Designing a minibinder for a bacterial HigA antidote protein

The target was a bacterial addiction module antidote protein of the HigA family.

Target sequence: MIPTNRRLTHPGTILKEMYLKPQDVSLRALSEAAGISRKHLSRIVNGHVGISPEVAMKLAAALDTTPELWINAQRNVDMYDARQRLSEWKPTRVFGELQPLEGEARTAGRKSERR

Starting binder sequence: MNLRELIDYLVENYNLSEKQIKILRAFQEVLDEEQAKDMSEEEKEELDAELVIIARDQFTVWMQMQ

Predicted complex (target, then binder):
């Protein structure tokens, strides 16, 4: 899946708006079915805590989805948020590639021959 | 194919339960609500595509579990 320029749908929104509300499933009912505390589910729905692999598997079983739906949604939000926090960040060094260091002249014209 | 076209196709061509149809329609409702906000055309297309993937995968799960 190609990264996007927009924050993708939060897994808590997917859970609440796309799965729970349409089926009239309460957090209490989901908690009992999936073995996840009501407090934990409330925090997930409100975006205060992420979805772990164990929770993803439990939600998938109870809601007849794949675990990947939840994990991928969580990963996409986390990656987007990280990109926003790091928008001006650069590493001090990149390993594994031949590049001139800042302030150094290139030692050879080999860049055009680099793959 | 955008999300609306996918949902309409699935509802018309497969014997989905009332609950399954409500879930798919909720995908469209969320899309409509988000696109009504201050969102660029590129962002609108990206969100639509994201939900298409999710809906398609969900449909596949339902067909495997029947």
């Amino acid at each position: 899946m190609i990264p996007t320029n927009r924050r993708l749908t939060h897994p808590g929104t997917i859970l609440k708006e796309m799965y729970l509300k349409p089926q009239d499933v309460s957090l209490r009912a989901l908690s009992e079915a999936a073995g996840i505390s009501r407090k934990h589910l409330s925090r997930i729905v409100n975006g205060h805590v992420g979805i772990s692999p164990e929770v993803a598997m439990k939600l998938a079983a109870a809601l007849d989805t794949t675990p990947e739906l939840w994990i991928n949604a969580q990963r996409n939000v986390d990656m987007y948020d990280a990109r926003q926090r790091l928008s001006e960040w650069k590493p001090t060094r990149v390993f594994g590639e031949l590049q001139p260091l800042e302030g150094e002249a290139r030692t050879a014209g080999r860049k055009s021959e680099r793959r | 194919m955008n999300l609306r076209e996918l949902i309409d196709y699935l509802v018309e061509n497969y014997n989905l339960s009332e609950k399954q149809i409500k879930i798919l329609r909720a995908f469209q409702e969320v899309l409509d609500e988000e696109q009504a906000k201050d969102m660029s055309e590129e962002e609108k297309e990206e969100l639509d595509a994201e939900l298409v993937i999710i809906a398609r995968d969900q449909f596949t799960v339902w067909m495997q579990m029947q």

All structures and effects on binding described here were computed, so they are plausible estimates rather than measurements.

1. Binding-wise, the variant carrying E34L and L47A was predicted to improve on the starting design. Glu34, in binder helix 2, had formed a salt bridge with target Arg6, whereas Leu34 only grazed Arg6 and Thr9. In helix 3, Leu47 had brushed target Thr9, and Ala47 brushed Arg6 instead. Binder Glu50 now made the salt bridge to Arg6, perhaps a more favorable pairing, although the two replacements could not be credited separately. Both were carried forward.

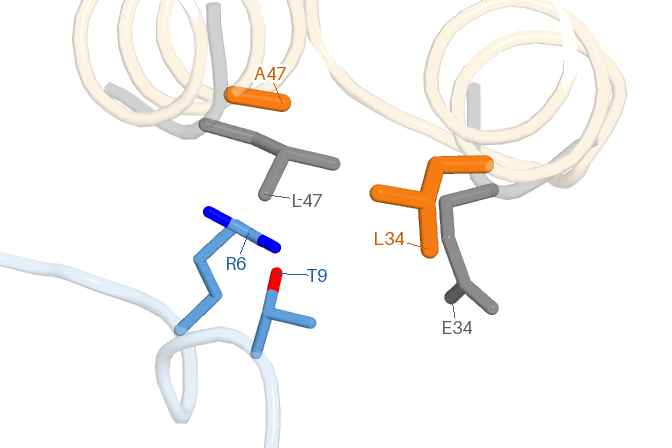
E34L and L47A near target Arg6 and Thr9, with old side chains in gray, new ones in orange and target residues in blue. Throughout, dashed lines are the polar contacts of just the one model drawn; only those that persist from model to model count as bonds in the text.

2. Introduced into the binder, F27M gave a higher predicted affinity than the best design so far. Phe27, in helix 2, had rested against target Met18 and Tyr19, while Met27 kept only Met18. A hydrogen bond from binder Glu42 to target Asn5 also disappeared. These losses did not explain the gain, but a flexible nonpolar chain may have fitted beside Met18 more easily than a rigid ring. F27M was retained.

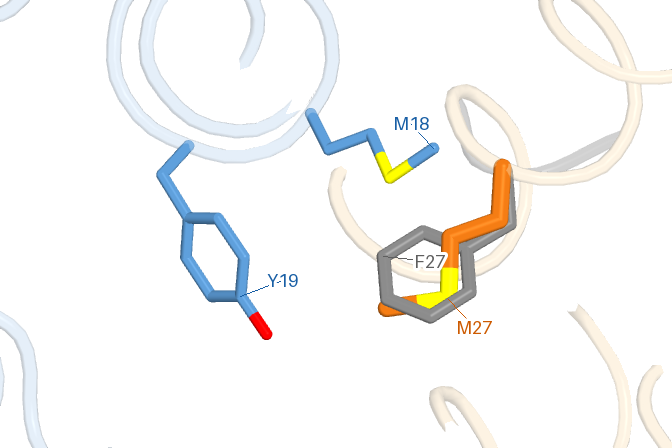
F27M with target Met18 and Tyr19.

3. With E46M in place, the target was predicted to be engaged about as well as by the best design so far. Glu46, in binder helix 3, had only skimmed target Thr4 and Arg6, and Met46 made no lasting contact. Its charge apparently mattered little at this edge of the interface. The replacement was not kept.

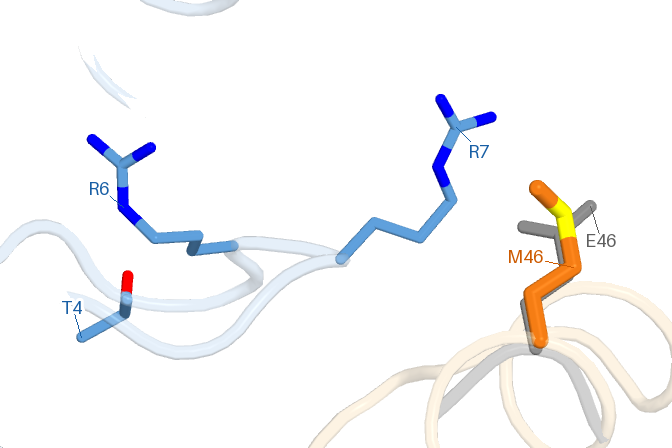
E46M with target Thr4, Arg6 and Arg7.

4. With A47H and M65N, the modelled binder held the target about as firmly as before. His47 lightly touched target Leu8 and Thr9, where Ala47 had touched Arg6. In the binder's terminal loop, Asn65 turned the contact of Met65 with target Asp64 into a hydrogen bond. Meanwhile, target Arg6 lost both its contact with binder Met39 and its salt bridge to Glu50. The changes may have offset each other or all been minor. Neither replacement was adopted.

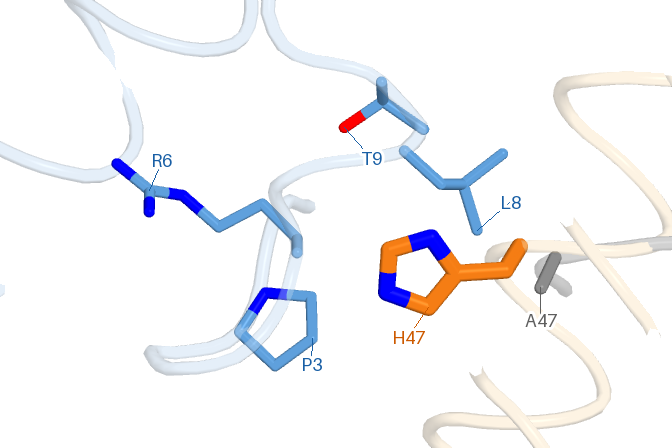
A47H with target Pro3, Arg6, Leu8 and Thr9.

5. Once Q58Y and V61L were introduced, the predicted interaction weakened greatly. Gln58, in binder helix 3, had lain against target Tyr19 and hydrogen bonded to both that residue and the backbone of Asp64. Tyr58 made neither bond and sat against Ile14, Tyr19 and Leu69. Leu61 met target Glu68 and Leu69, whereas Val61 had met Asp64. The binder adopted another pose, possibly because it had lost a polar anchor. Both replacements were discarded.

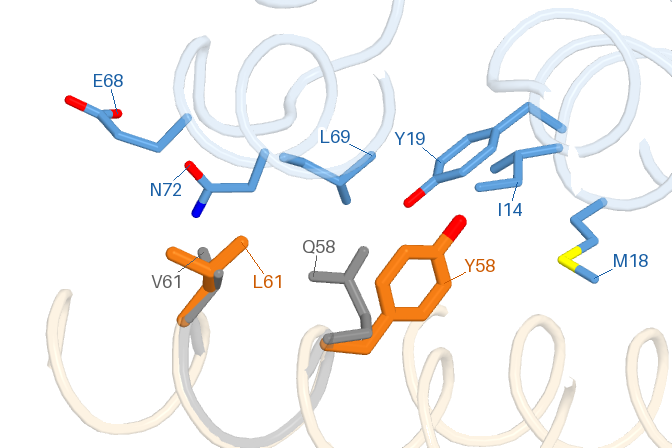
Q58Y and V61L with target Ile14, Tyr19, Glu68 and Leu69, the old binder laid onto the new pose.

6. Tested alone, Q58W came out far behind the best design so far in the prediction. Trp58 still lay against target Tyr19 but lacked the glutamine's hydrogen bonds. Binder Ile54 also traded target Leu69 for Ile14 and Met18. This single replacement showed that position 58 mattered in its own right, probably because a slim amide, which can both donate and accept hydrogen bonds, suited the site better than a bulky ring. Gln58 stayed.

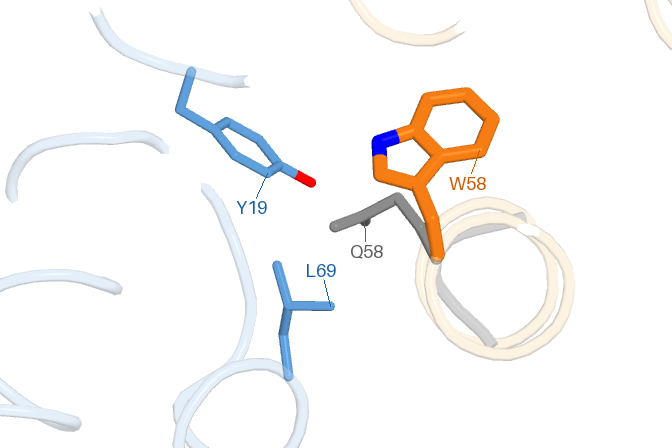
Q58W with target Tyr19 and Leu69, the old binder laid onto the new pose.

7. In terms of binding, the variant with A47E and Q58M was predicted to be impaired. Glu47 lost the light touch that Ala47 had made on target Arg6. Met58, close to glutamine in size but nonpolar, contacted target Ile14, Met18, Tyr19 and Leu69 without the hydrogen bonds, and the binder docked differently. This suggested that matching the size of Gln58 was not enough, though A47E may have contributed. The pair was set aside.

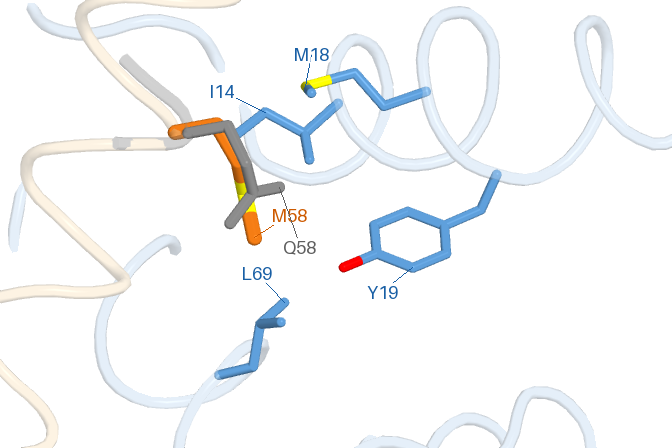
Q58M with target Ile14, Met18, Tyr19 and Leu69, the old binder laid onto the new pose.

8. Introduced together, L10M and A26G gave a much lower predicted affinity. Position 10, in binder helix 1, had no persistent target contact as either residue. Ala26, in helix 2, had fitted against target Pro22, but Gly26 only grazed Glu17 and Pro22. Binder Ile54 gained a contact with target Ile14. Glycine removes a methyl group and tends to destabilize helices, which made A26G the likelier cause, though it was not tested alone. Neither replacement was kept.

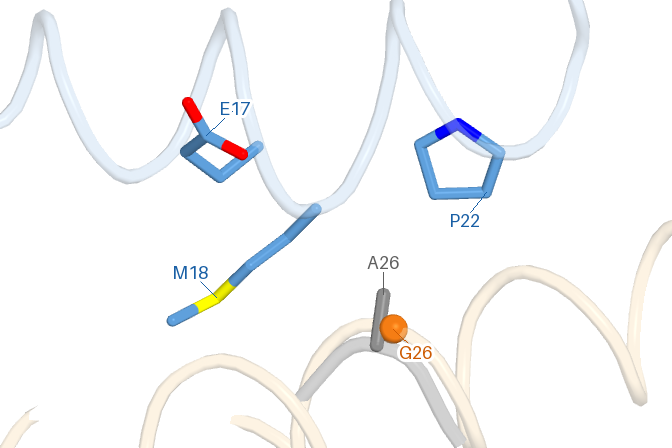
A26G with target Glu17, Met18 and Pro22.

9. With I53L and Q58I in place, the target was engaged far less well in the model. Leu53, in helix 3, brushed target Arg6 and Thr9, where Ile53 had made no regular contact. Ile58 lay against target Ile14, Met18 and Leu69, giving up the bonds to Tyr19 and Asp64. The pose shifted: binder Lys19 gained a salt bridge to target Asp64, while binder Ile23, Val30 and Met39 lost target Gln23, Met18 and Arg6, respectively. The new contacts apparently did not make up for the old, and both replacements were dropped.

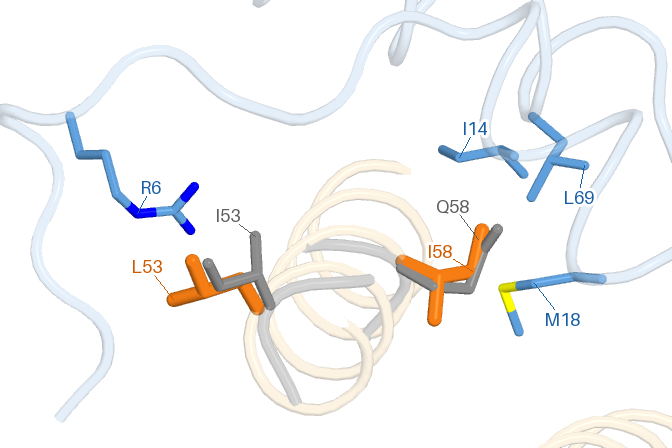
Q58I and I53L with target Arg6, Ile14, Met18 and Leu69, the old binder laid onto the new pose.

10. With M27T and I54Y, the binder was predicted to hold the target much less firmly. Thr27 still reached target Met18. In helix 3, Ile54 had rested on target Leu69, whereas Tyr54 turned to Ile14 and Ala73. Binder Val61 lost target Asp64, and Ala47 settled closer against Arg6. The ring may have been too large for the space by Leu69, but threonine, shorter than methionine and less suited to a helix, could have shared the blame. Neither was carried forward.

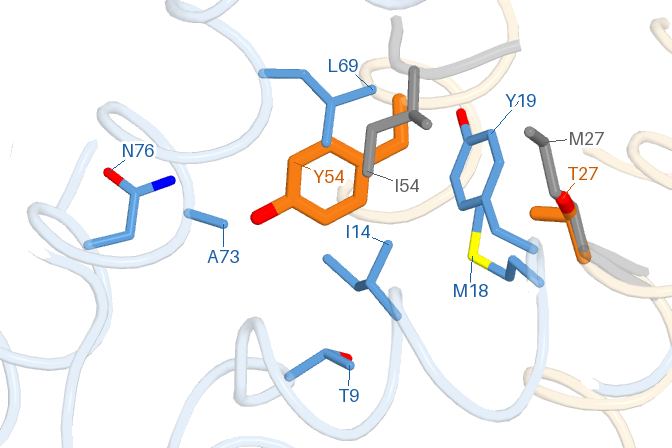
I54Y and M27T with target Ile14, Met18, Leu69 and Ala73.

11. Once L10R and L51Y were introduced, the predicted interaction strengthened. Arg10, like Leu10, made no lasting contact with the target. Leu51, in helix 3, had leaned on target Met18. Tyr51 kept that contact, reached target Thr9 and hydrogen bonded to it, while binder Met39 and Glu43 lost their contacts with Arg6. A ring tipped with a hydroxyl seemed well suited to neighboring nonpolar and polar partners, although an indirect effect of L10R could not be excluded. Both replacements entered the best design so far.

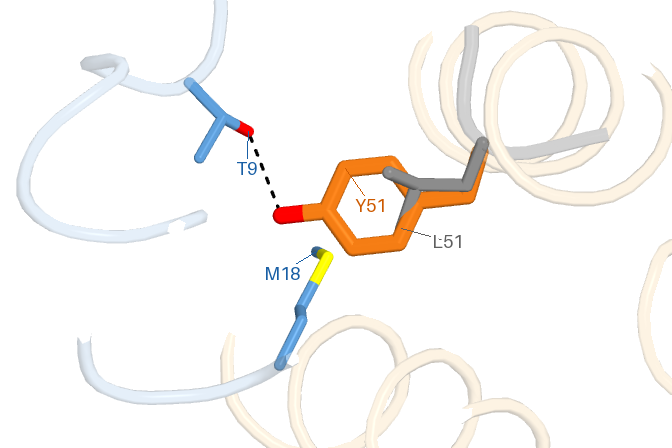
L51Y with target Thr9 and Met18.

12. When I23V and E50R were modelled, they came out behind the best design so far. Ile23, in helix 2, had contacted target Tyr19 and Gln23, and Val23 contacted Met18 and Tyr19. Glu50 had paired with target Arg6, lain against Leu8 and hydrogen bonded to the side chain and backbone of Thr9. In a changed pose, Arg50 instead paired with target Glu17 and approached the like charge of Lys16. Reversing the charge plausibly drove this residue away from Arg6. Neither replacement was retained.

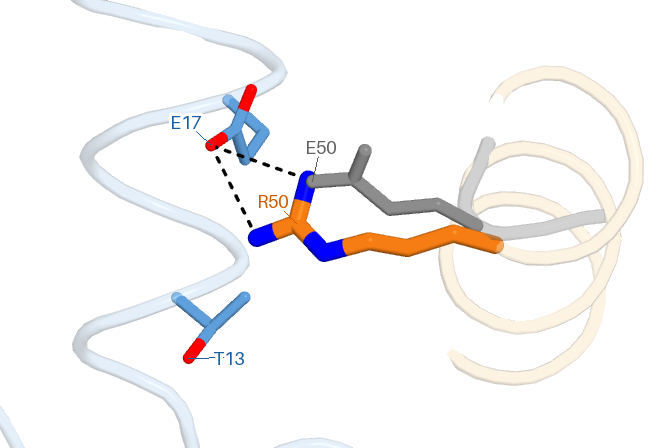
E50R with target Thr13 and Glu17, the old binder laid onto the new pose.

13. For binding, the variant with A47G and Y51T was predicted to be severely impaired. It could not be placed reliably on the target, so its contacts were unknown. Threonine was probably too short to span target Thr9 and Met18 as Tyr51 had, and glycine in place of Ala47, which had only brushed Arg6, may have loosened helix 3. Both replacements were discarded.

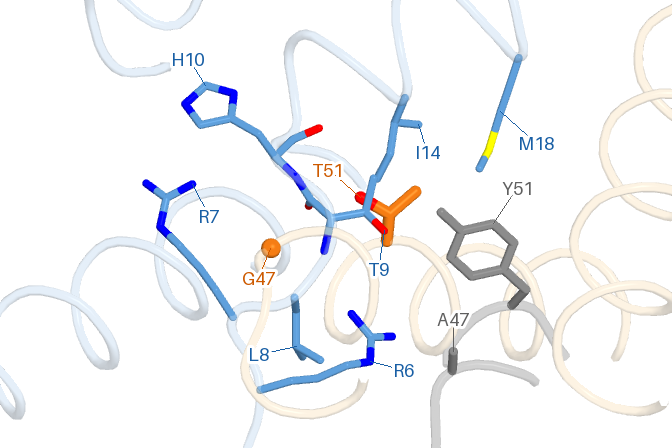
Y51T and A47G with target Arg6, Thr9 and Met18, the variant laid onto the earlier design's pose.

14. Introduced on its own, V30L lowered the predicted affinity. Val30, in helix 2, had sat against target Glu17 and Met18. Leu30 kept both and added Thr13, and binder Ile54 gained target Met18. The added contacts did not account for the decline, though the longer side chain may have crowded a site that valine already filled. Val30 stayed.

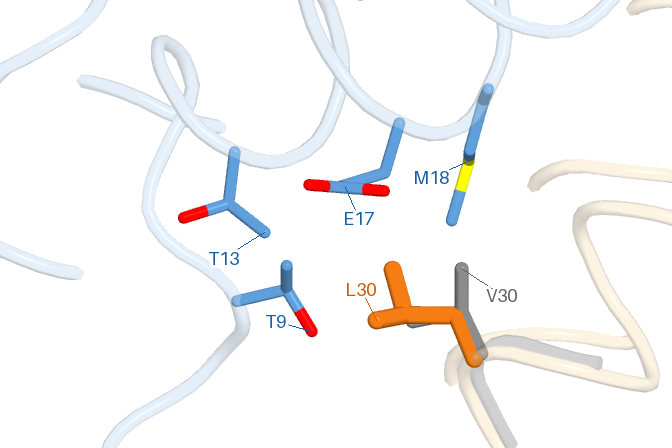
V30L with target Thr13, Glu17 and Met18.

15. With K22Y and Q58V in place, the target was predicted to be engaged far less well. Lys22, in helix 2, had lain along target Pro22, whereas Tyr22 only skimmed Gln23. Val58 contacted target Ile14 and Met18 in a different pose, with no bonds to Tyr19 or Asp64. This agreed with the earlier rounds at position 58, although losing the Pro22 contact may also have mattered. The pair was not adopted.

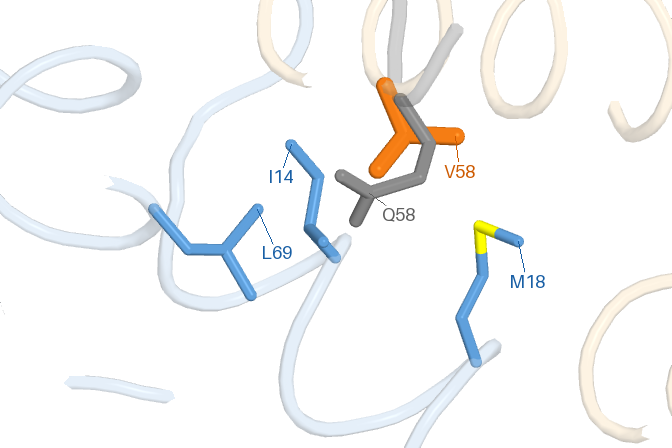
Q58V with target Ile14, Met18 and Leu69, the old binder laid onto the new pose.

16. With I23L and E43R, the modelled binder held the target much less firmly. Leu23 kept target Tyr19 but lost Gln23, and the binder sat differently. Glu43, in helix 3, had grazed target Arg6, while Arg43 made no stable contact. Either the altered branching at position 23 or a positive charge near Arg6 could have been responsible. Both replacements were dropped.

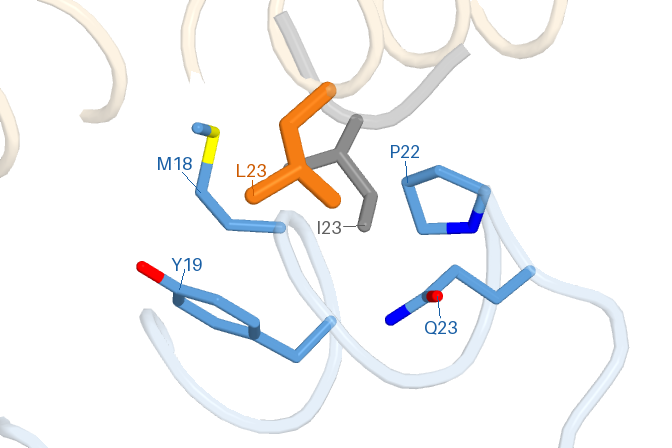
I23L with target Met18, Tyr19, Pro22 and Gln23.

17. Once K22I and I23M were introduced, the predicted interaction weakened sharply. Ile22 lost the contact that Lys22 had made with target Pro22, and Met23 retained Tyr19 but not Gln23. Binder Ile54 picked up target Met18. Nonpolar character alone thus seemed insufficient in this stretch of helix 2, where reach and shape probably mattered too. Neither replacement was kept.

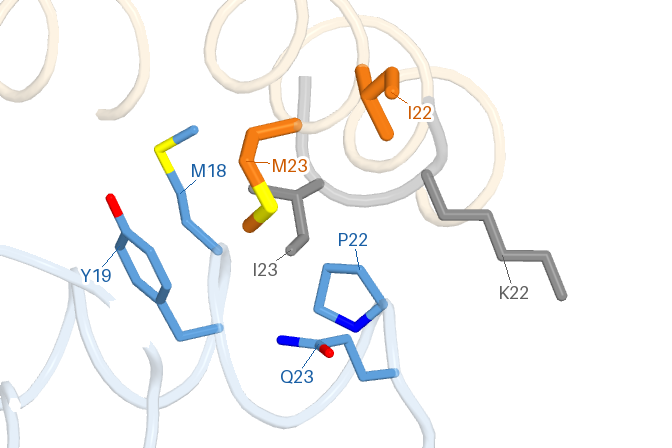
I23M and K22I with target Met18, Tyr19, Pro22 and Gln23.

18. In the prediction, E50Q and I54V together came out far behind the best design so far. Gln50 still lay against target Leu8 but lost the salt bridge to Arg6 and the hydrogen bonds to Thr9. The smaller Val54 kept target Leu69. Loss of the carboxylate was the more evident explanation, although the two replacements were not separated. Both were discarded.

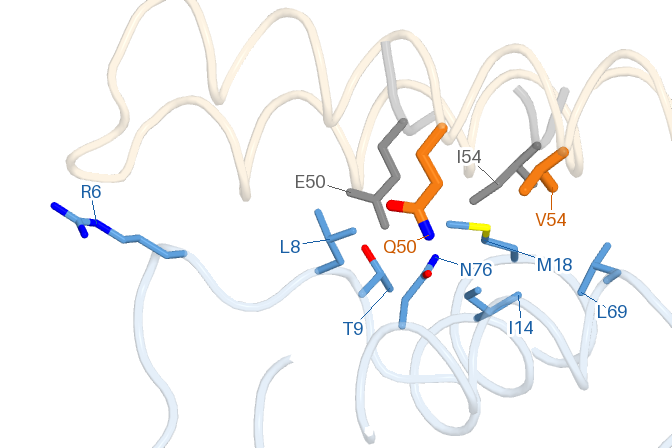
E50Q and I54V with target Arg6, Leu8, Thr9 and Leu69.

The best design overall was that of round 11, carrying L10R, F27M, E34L, L47A and L51Y. It was predicted to bind far better than the starting design, and its interface was modelled with confidence.

Final binder sequence: MNLRELIDYRVENYNLSEKQIKILRAMQEVLDELQAKDMSEEEKEEADAEYVIIARDQFTVWMQMQ

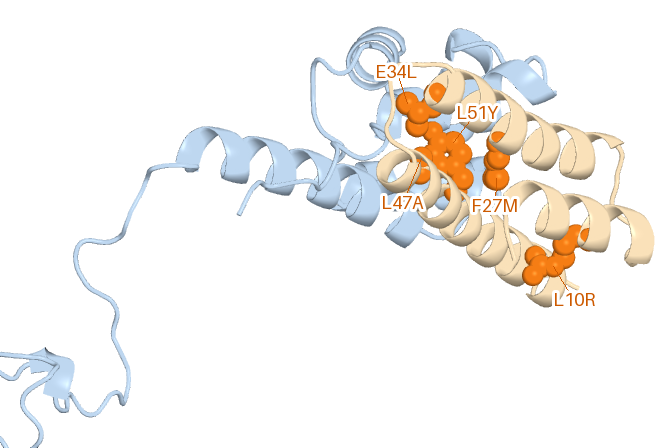
The final complex, with the target in pale blue, the binder in pale orange and side chains that differ from the start as orange spheres.

Against this target, the predictions favored two polar anchors on binder helix 3. One was glutamine at position 58, bonded to target Tyr19 and the Asp64 backbone; every variant with an aromatic or nonpolar residue there fared worse. The other was glutamate at position 50, facing target Arg6, Leu8 and Thr9, although both of its replacements came with a second change. On the same helix, the favored design had Tyr51 spanning target Thr9 and Met18, Ile54 against Leu69, and Val61 against Asp64 and Thr65.

On binder helix 2, the predictions favored closely fitted side chains: Lys22 and the small Ala26 at target Pro22, Ile23 across Tyr19 and Gln23, methionine rather than phenylalanine at position 27 beside Met18, and valine rather than leucine at position 30 beside Glu17 and Met18. Binder positions 46, 47 and 65 appeared more forgiving.

The predictions weighed against trading the polar anchors for nonpolar contact and against enlarging side chains that already fitted. With less certainty, since these changes came in pairs, they also disfavored glycine within the binding helices and positive charge facing target Arg6.